A phenylalanine lies among the helical residues of this site, which also offers aliphatic side chains, threonines and several charges. It belongs to the target, a bacterial PTS EIIA type-4 domain-containing protein.

Target sequence: MTGIVICHKSLAFDLIETASTILGHKEDLHGFSNEKITTEEAVTQIKSLIKTIGDPENVVFMVDLQGGNCWTIAKILTRSHSGYFVLSGVNLPMIFSFLTKKNQLSALDLIHTIEKDAHRGILLEP

The starting design is a 66-residue minibinder: SKLTPYIILAADLLPDDPDVAPKDTEYLAGVTKAAADQSTDPREKARLESNYRRLVVNLAKLRARQ

This is the structural model for those sequences.
Amino acid sequence: MTGIVICHKSLAFDLIETASTILGHKEDLHGFSNEKITTEEAVTQIKSLIKTIGDPENVVFMVDLQGGNCWTIAKILTRSHSGYFVLSGVNLPMIFSFLTKKNQLSALDLIHTIEKDAHRGILLEP
Amino acid sequence: SKLTPYIILAADLLPDDPDVAPKDTEYLAGVTKAAADQSTDPREKARLESNYRRLVVNLAKLRARQ
Repeated sequence: MTGIVICHKSLAFDLIETASTILGHKEDLHGFSNEKITTEEAVTQIKSLIKTIGDPENVVFMVDLQGGNCWTIAKILTRSHSGYFVLSGVNLPMIFSFLTKKNQLSALDLIHTIEKDAHRGILLEP
Repeated sequence: SKLTPYIILAADLLPDDPDVAPKDTEYLAGVTKAAADQSTDPREKARLESNYRRLVVNLAKLRARQ
């Protein structure tokens, strides 16, 4: 499974750097920013990135905000491939789950698991 | 260390999960032990040591499933 994090500003890169500093790797994980480009330009650039990666059969897009521009970019990409998926509300628990489980689970089991684990990182205290 | 809160978070989320890759569990155990050894806060040190013990137990379980 390949992961592509798509966020506004530098958020995707900061999330990936934080996760990789803690886990010691960022294997199969890539960042993208929609900063200063159109939706069409972003789709074209991400298609080029996917080709450079080696045209993986399965991609999960992890985006900052459902219904936002990054989400729209990802949804357009999924329309052309049944093996591409979108998760919104990306956080560190989601990325930790992806990095540690991507080689242990099928594509379908992985995307459901990382959605569940993202929610487990949101706790009200005390 | 500046990374200690993130190490605690990763250890809290992952150590009991059978789907975590053994190599990532082994790596987290190592960084958790190092953070515990460097900690000067007794509460933080105790939490890191507890997390380390859980990671070691989970790693043994994961290896036994191979």

That phenylalanine is the target's F96, and L9 and A10 of the binder's first helix rest against it. Along the same helix, L3 meets target T21, Y6 covers target T18 and I22, and L13 sits on target P93. A binder loop then passes target T100, K101, Q104 and L105, and the second helix lies by target L23, G24, H25 and E27.

All structures and outcomes here are a model's predictions, and none has been checked by experiment. Each trial makes its swaps on the template, the best design so far, and is compared with it.

## Trial 1: D17N and A21F

With D17N and A21F in the loop, the design ranks far lower. In the template, D17 forms a salt bridge with target K101, though it lies near the like charge of target D117. Binder A21 rests on target Q104 and shares a backbone hydrogen bond with target T100. The variant cannot be placed reliably, so the lost charge and the added bulk are both only suspects.

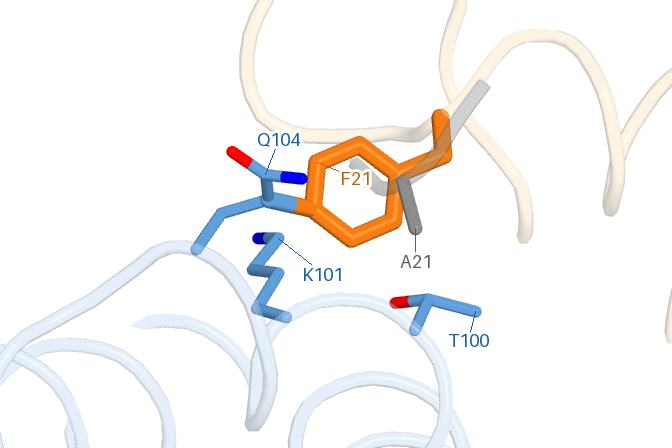
A21F is shown with the old side chain in gray, the new one in orange, and target T100, K101 and Q104 in blue. Dashes in these pictures mark polar contacts in a single prediction; the discussion ignores those that don't recur across predictions.

## Trial 2: D19I and A21S

The loop swaps D19I and A21S are expected to hurt badly. Binder D19 lies against target K101 and L105, so isoleucine puts a branched hydrocarbon beside a charge, while serine adds a hydroxyl by the backbone link to target T100. Either might disturb the loop, but there is no trustworthy pose to check.

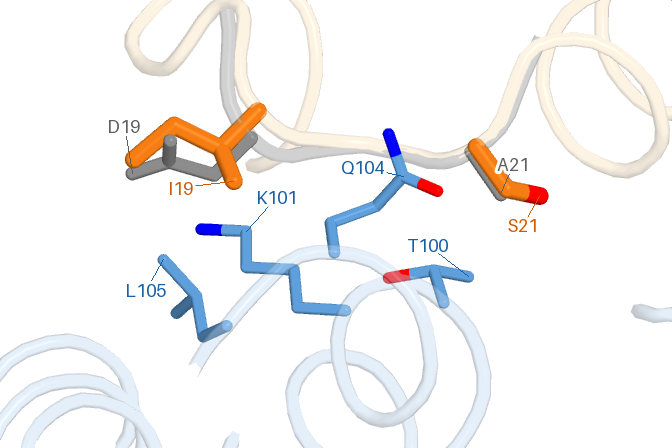
D19I and A21S appear beside target T100, K101, Q104 and L105.

## Trial 3: Y6L and D19N

Y6L with D19N is predicted to be harmless but no improvement, so the template stays. Leucine covers target T18 and I22 as tyrosine does, asparagine remains against target K101 and L105, and binder L3 gains a contact with target I22. Apparently neither the ring at position 6 nor the charge at 19 is essential.

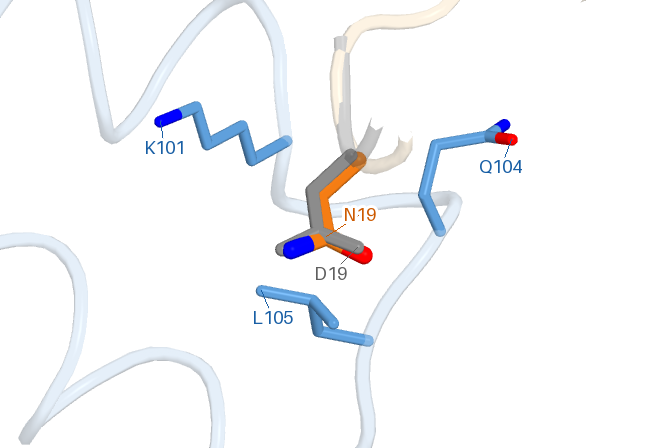
D19N is drawn with target K101, Q104 and L105.

## Trial 4: L3S and L14S

Putting L3S and L14S into the first helix sends the design far down the ranking. The template's L3 leans on target T21, whereas its L14 only grazes target T100. No dependable pose emerges. Serine offers little nonpolar surface and favors a helix less than leucine does, so both interface and fold may suffer.

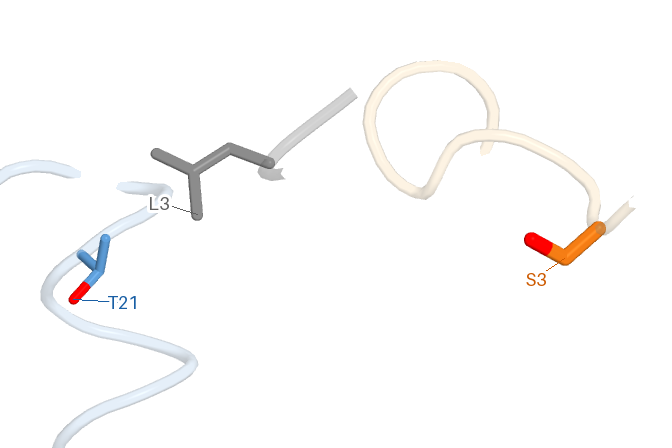
L3S is shown near target T21, with the variant laid onto the template's pose.

## Trial 5: L3E and L14T

At the same positions, L3E and L14T are predicted to be harmful, though less so than the serines. The leucines facing target T21 and T100 again become polar, and the binder's placement is again uncertain. Glutamate and threonine keep more carbon than serine, which may soften the loss.

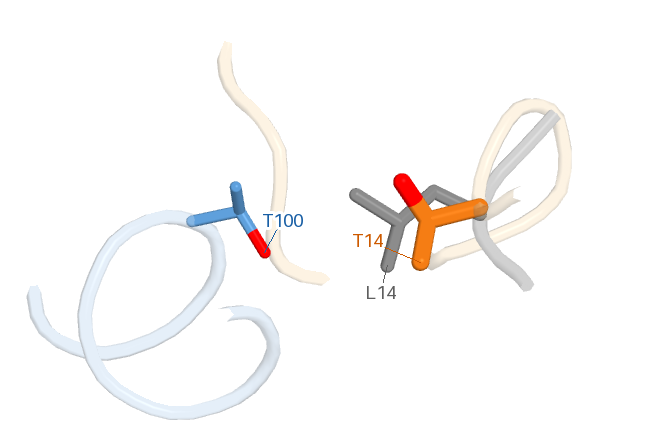
L14T is shown near target T100, with the variant superimposed on the template's pose.

## Trial 6: L14F and Y27K

The design carrying L14F and Y27K ranks far higher and becomes the template. Where leucine merely brushes target T100, F14 lies against target F96, S97, K101 and D117. The first helix engages elsewhere too: I7 reaches target I22, L9 reaches target P93, and the backbone of L13 hydrogen-bonds to target R120. In the second helix, K27 keeps the tyrosine's contact with target L23 but gives up G24.

A broad, flat ring suits a surface made of another phenylalanine and the carbon stem of a lysine. The contacts thus suggest F14 as the source of the gain, although the two swaps are not separated.

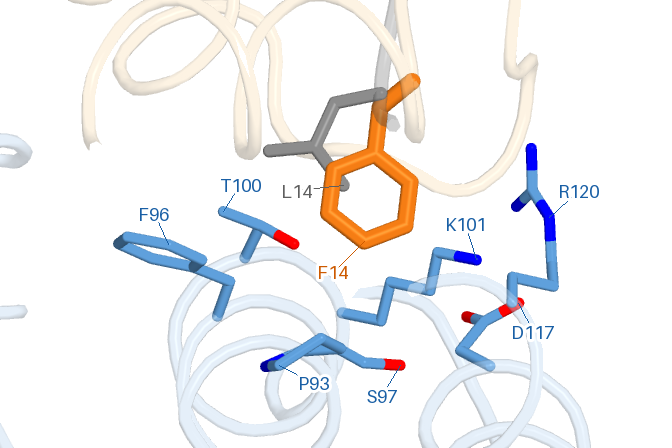
L14F is surrounded by target P93, F96, S97, T100, K101, D117 and R120.

## Trial 7: P22N and K27W

P22N and K27W, both in the second helix, are expected to hurt a great deal. Binder P22 hardly reaches target Q104, and binder K27 rests on target L23. The variant has no convincing pose. Proline may help set the start of the helix, and tryptophan may be too large for its place.

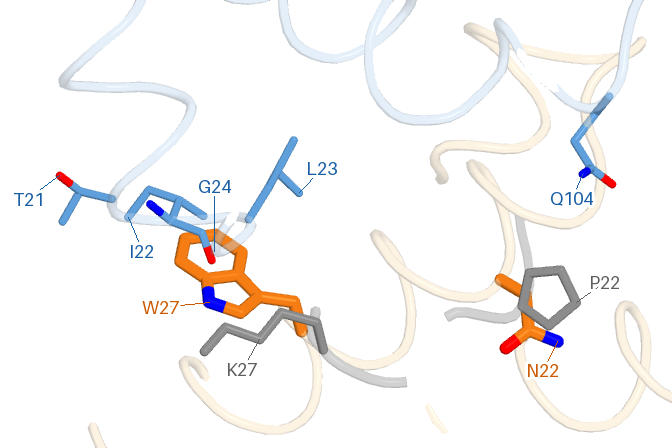
K27W and P22N, laid onto the template's pose, appear with target T21, I22, L23, G24 and Q104.

## Trial 8: A21T and K23Y

Combining A21T with K23Y is predicted to be very harmful. Tyrosine cannot reproduce the salt bridge from binder K23 to target E27, and threonine branches right beside the backbone that bonds to target T100. Both are plausible costs, but the modelled complex is too uncertain to decide between them.

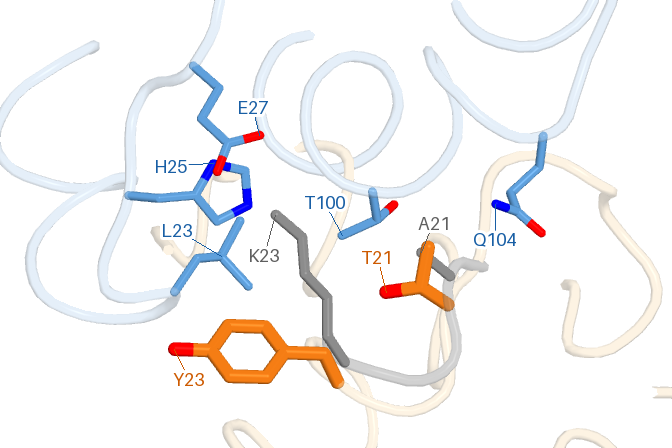
A21T and K23Y are drawn with target L23, H25, E27, T100 and Q104.

## Trial 9: P15A and L62K

P15A in the loop and L62K in the third helix are expected to help, and both join F14 and K27 in the template. Neither position touches the target consistently, before or after, and binder L9 actually loses its contact with target F96. The contacts do not explain the gain. A less constrained loop or a more polar third helix might benefit the binder itself, but that is conjecture.

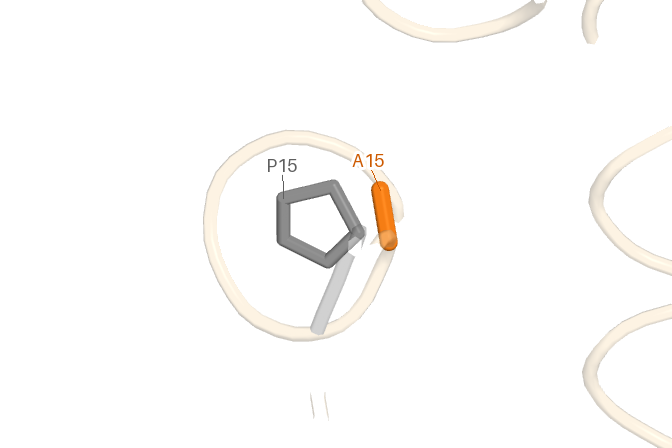
P15A is shown with no target residue close enough to draw.

## Trial 10: Y6H and F14H

With the histidine swaps Y6H and F14H, the design ranks much lower. The template's Y6 now touches target L92 as well as T18 and I22, and H6 lets go of L92. H14 keeps target F96 but loses S97, K101 and D117, while binder L9 returns to target F96.

Histidine is aromatic but smaller and more polar, and probably fills these places poorly. The earlier tolerance of leucine at position 6 makes position 14 the likelier source of trouble.

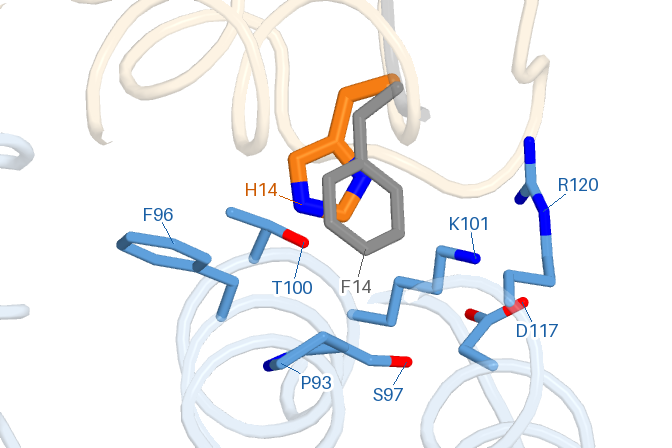
F14H is seen among target P93, F96, S97, T100, K101, D117 and R120.

## Trial 11: K27M and L28R

A large drop in rank follows K27M and L28R. Both positions lie against target L23 in the template, and the variant finds no reliable seat. Methionine is ordinarily a comfortable partner for leucine, so the charged arginine is the more natural suspect, though it is not tested alone.

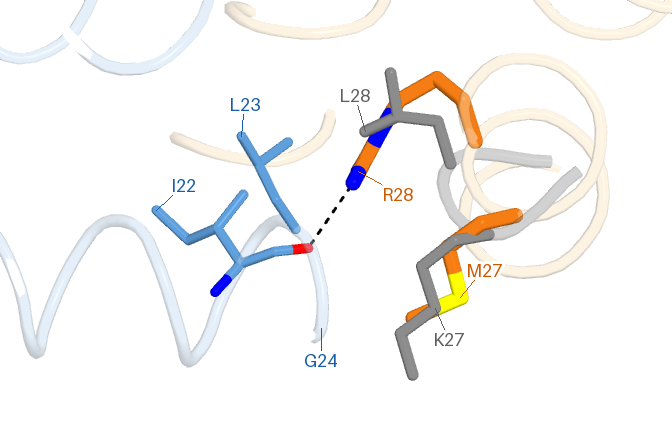
L28R and K27M are shown with target I22, L23 and G24.

## Trial 12: L13I and V20A

L13I together with V20A is expected to hurt. Isoleucine preserves the contacts with target P93 and R120, including the hydrogen bond from its backbone. In the loop, however, V20 sits against target T100 and K101, whereas alanine only skims them and Q104. Binder F14 also parts from target D117, and binder L28 from target L23. The smaller loop residue may loosen the fit, although isoleucine's branching could also strain the helix.

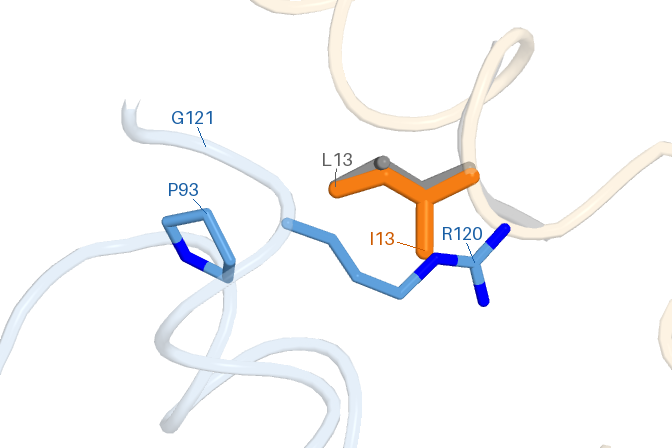
L13I appears next to target P93, R120 and G121.

## Trial 13: F14L and L28T

The pair F14L and L28T ranks far below the template. Leucine at 14 touches target T100 but abandons F96, S97, K101 and D117, and threonine at 28 scarcely reaches target L23. Binder L9 and L13 settle against target F96 without rescuing the design. This fits a preference for phenylalanine at 14, although the thinner cover on target L23 may share the blame.

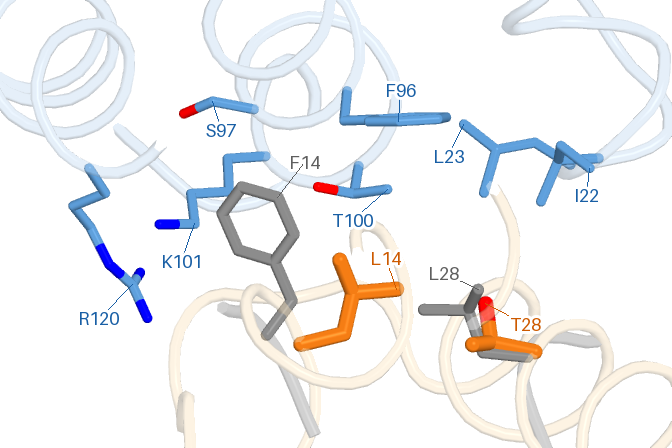
F14L and L28T are drawn with target I22, L23, F96, S97, T100, K101 and R120.

## Trial 14: V20A and D24S

V20A, this time with D24S, is predicted to do serious harm. Alanine again only skims the target. Serine stays against target T100 but lacks the aspartate's hydrogen bond to target H25, and the neighboring salt bridge from binder K23 to target E27 disappears. Binder L3 and L9 gain contacts with target I22 and F96, respectively, which do not compensate. The drop exceeds that of trial 12, suggesting that D24 helps hold the second helix to the target's loop.

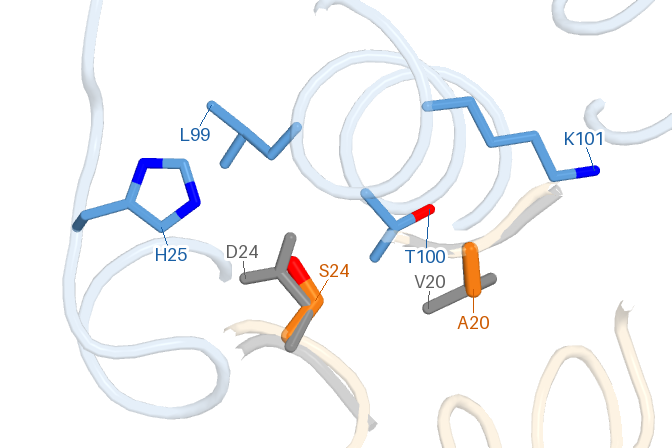
D24S and V20A are shown beside target H25, L99, T100 and K101.

## Trial 15: D19Q and A21Q

D19Q and A21Q leave the ranking about level and are not carried forward. Q19 keeps its contacts with target K101 and L105 and adds a hydrogen bond to that lysine. Q21 retains the backbone bond to target T100 and the contact with Q104, while adding hydrogen bonds to target N103 and the backbone of L99. Binder V20, meanwhile, loses touch with target K101. The new bonds may simply replace bonds to water, leaving little net gain.

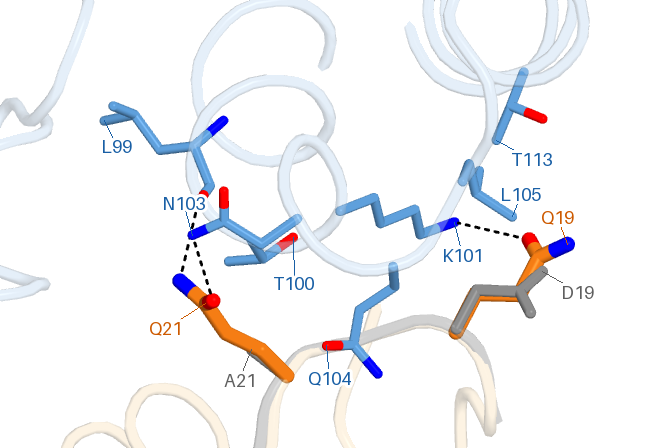
D19Q and A21Q appear with target L99, T100, K101, N103, Q104, L105 and T113.

## Trial 16: L13D and D24L

The swaps L13D and D24L are expected to hurt severely. One puts a charge where leucine covers target P93 and R120, and the other removes the group that hydrogen-bonds to target H25. Each looks like a chemical mismatch, but without a credible pose that remains an inference.

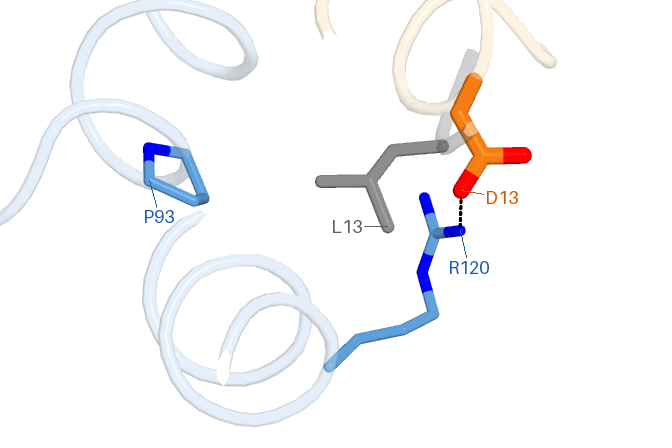
L13D is drawn beside target P93 and R120.

## Trial 17: L9R and A10K

With L9R and A10K in the first helix, the design ranks far lower. The template's L9 rests on target P93 and its A10 on target F96, but neither replacement holds a steady contact. Binder Y6 also comes away from target T18, I22 and L92, and a new salt bridge between binder D17 and target R120 does not make up for it. Long, charged side chains seem to push this stretch of helix off the nonpolar surface.

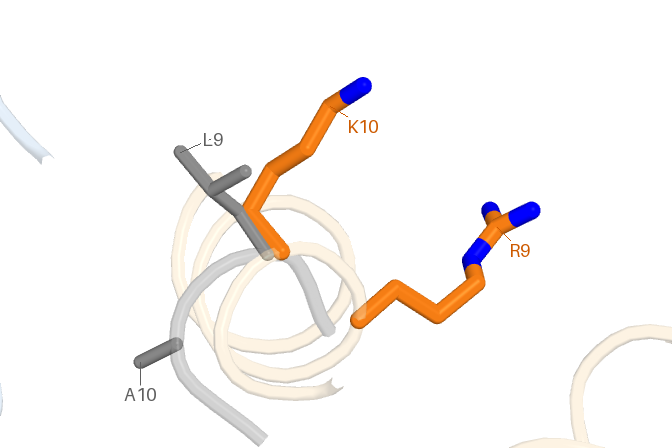
L9R and A10K are shown with the old binder laid onto the new pose and no target residue near enough to draw.

## Trial 18: D17E and V20Y

D17E and V20Y are predicted to be strongly harmful. In the template, D17 pairs with target K101, and V20 fits against target T100 and K101. Glutamate keeps the charge but carries it farther out, and tyrosine is much bulkier than valine. The loop may lack room for them, though the variant's placement is too doubtful to show it.

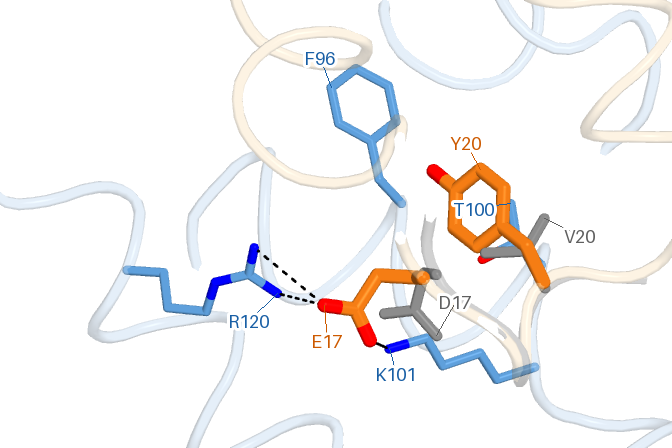
V20Y and D17E are seen with target F96, T100, K101 and R120.

## Trial 19: V20N and D24S

Pairing V20N with D24S lowers the rank sharply. Asparagine touches and hydrogen-bonds to target T100 but lacks valine's contact with K101. Serine again forfeits the bond to target H25, and the salt bridge from binder K23 to target E27 goes too. Binder L28 leaves target L23, while binder L9 regains target F96. The repeated losses implicate D24S, but both of its trials also alter V20.

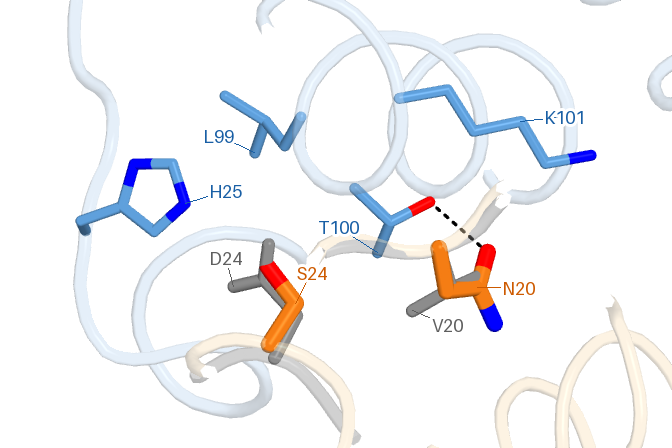
V20N and D24S are drawn with target H25, L99, T100 and K101.

## The resulting design

The best design is the template from trial 9, carrying L14F, P15A, Y27K and L62K. It ranks far higher than the start, and its interface is predicted with confidence.

Final sequence: SKLTPYIILAADLFADDPDVAPKDTEKLAGVTKAAADQSTDPREKARLESNYRRLVVNLAKKRARQ

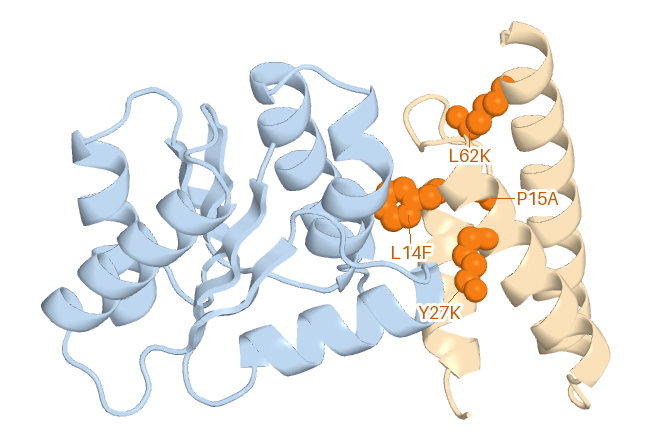
The whole final complex is shown with the target in pale blue, the binder in pale orange and the side chains that differ from the start as orange spheres.

## What this target wants

The predictions favor a first helix with a nonpolar face: L3, Y6 and I7 toward target T18, T21 and I22, and L9, A10 and L13 over target P93 and F96. Position 6 appears to accept leucine. At 14 they favor phenylalanine, which spans target F96, S97, K101 and D117 as neither leucine nor histidine does.

In the loop, the favored arrangement has D17 paired with target K101, a compact hydrophobic residue such as valine at 20, and the backbone of 21 bonded to target T100. Position 19 tolerates amides and 21 tolerates glutamine, but extra hydrogen bonds there bring no predicted benefit. The second helix does best with K23 facing target E27, D24 bonded to target H25, and K27 and L28 against target L23.

Because the swaps come in pairs, these individual preferences are inferences. Taken together, the predictions argue against charges at binder positions 9, 10, 13 and 28, against small or polar residues at 14, against alanine, asparagine or tyrosine at 20, and against giving up the polar pairings at 23 and 24.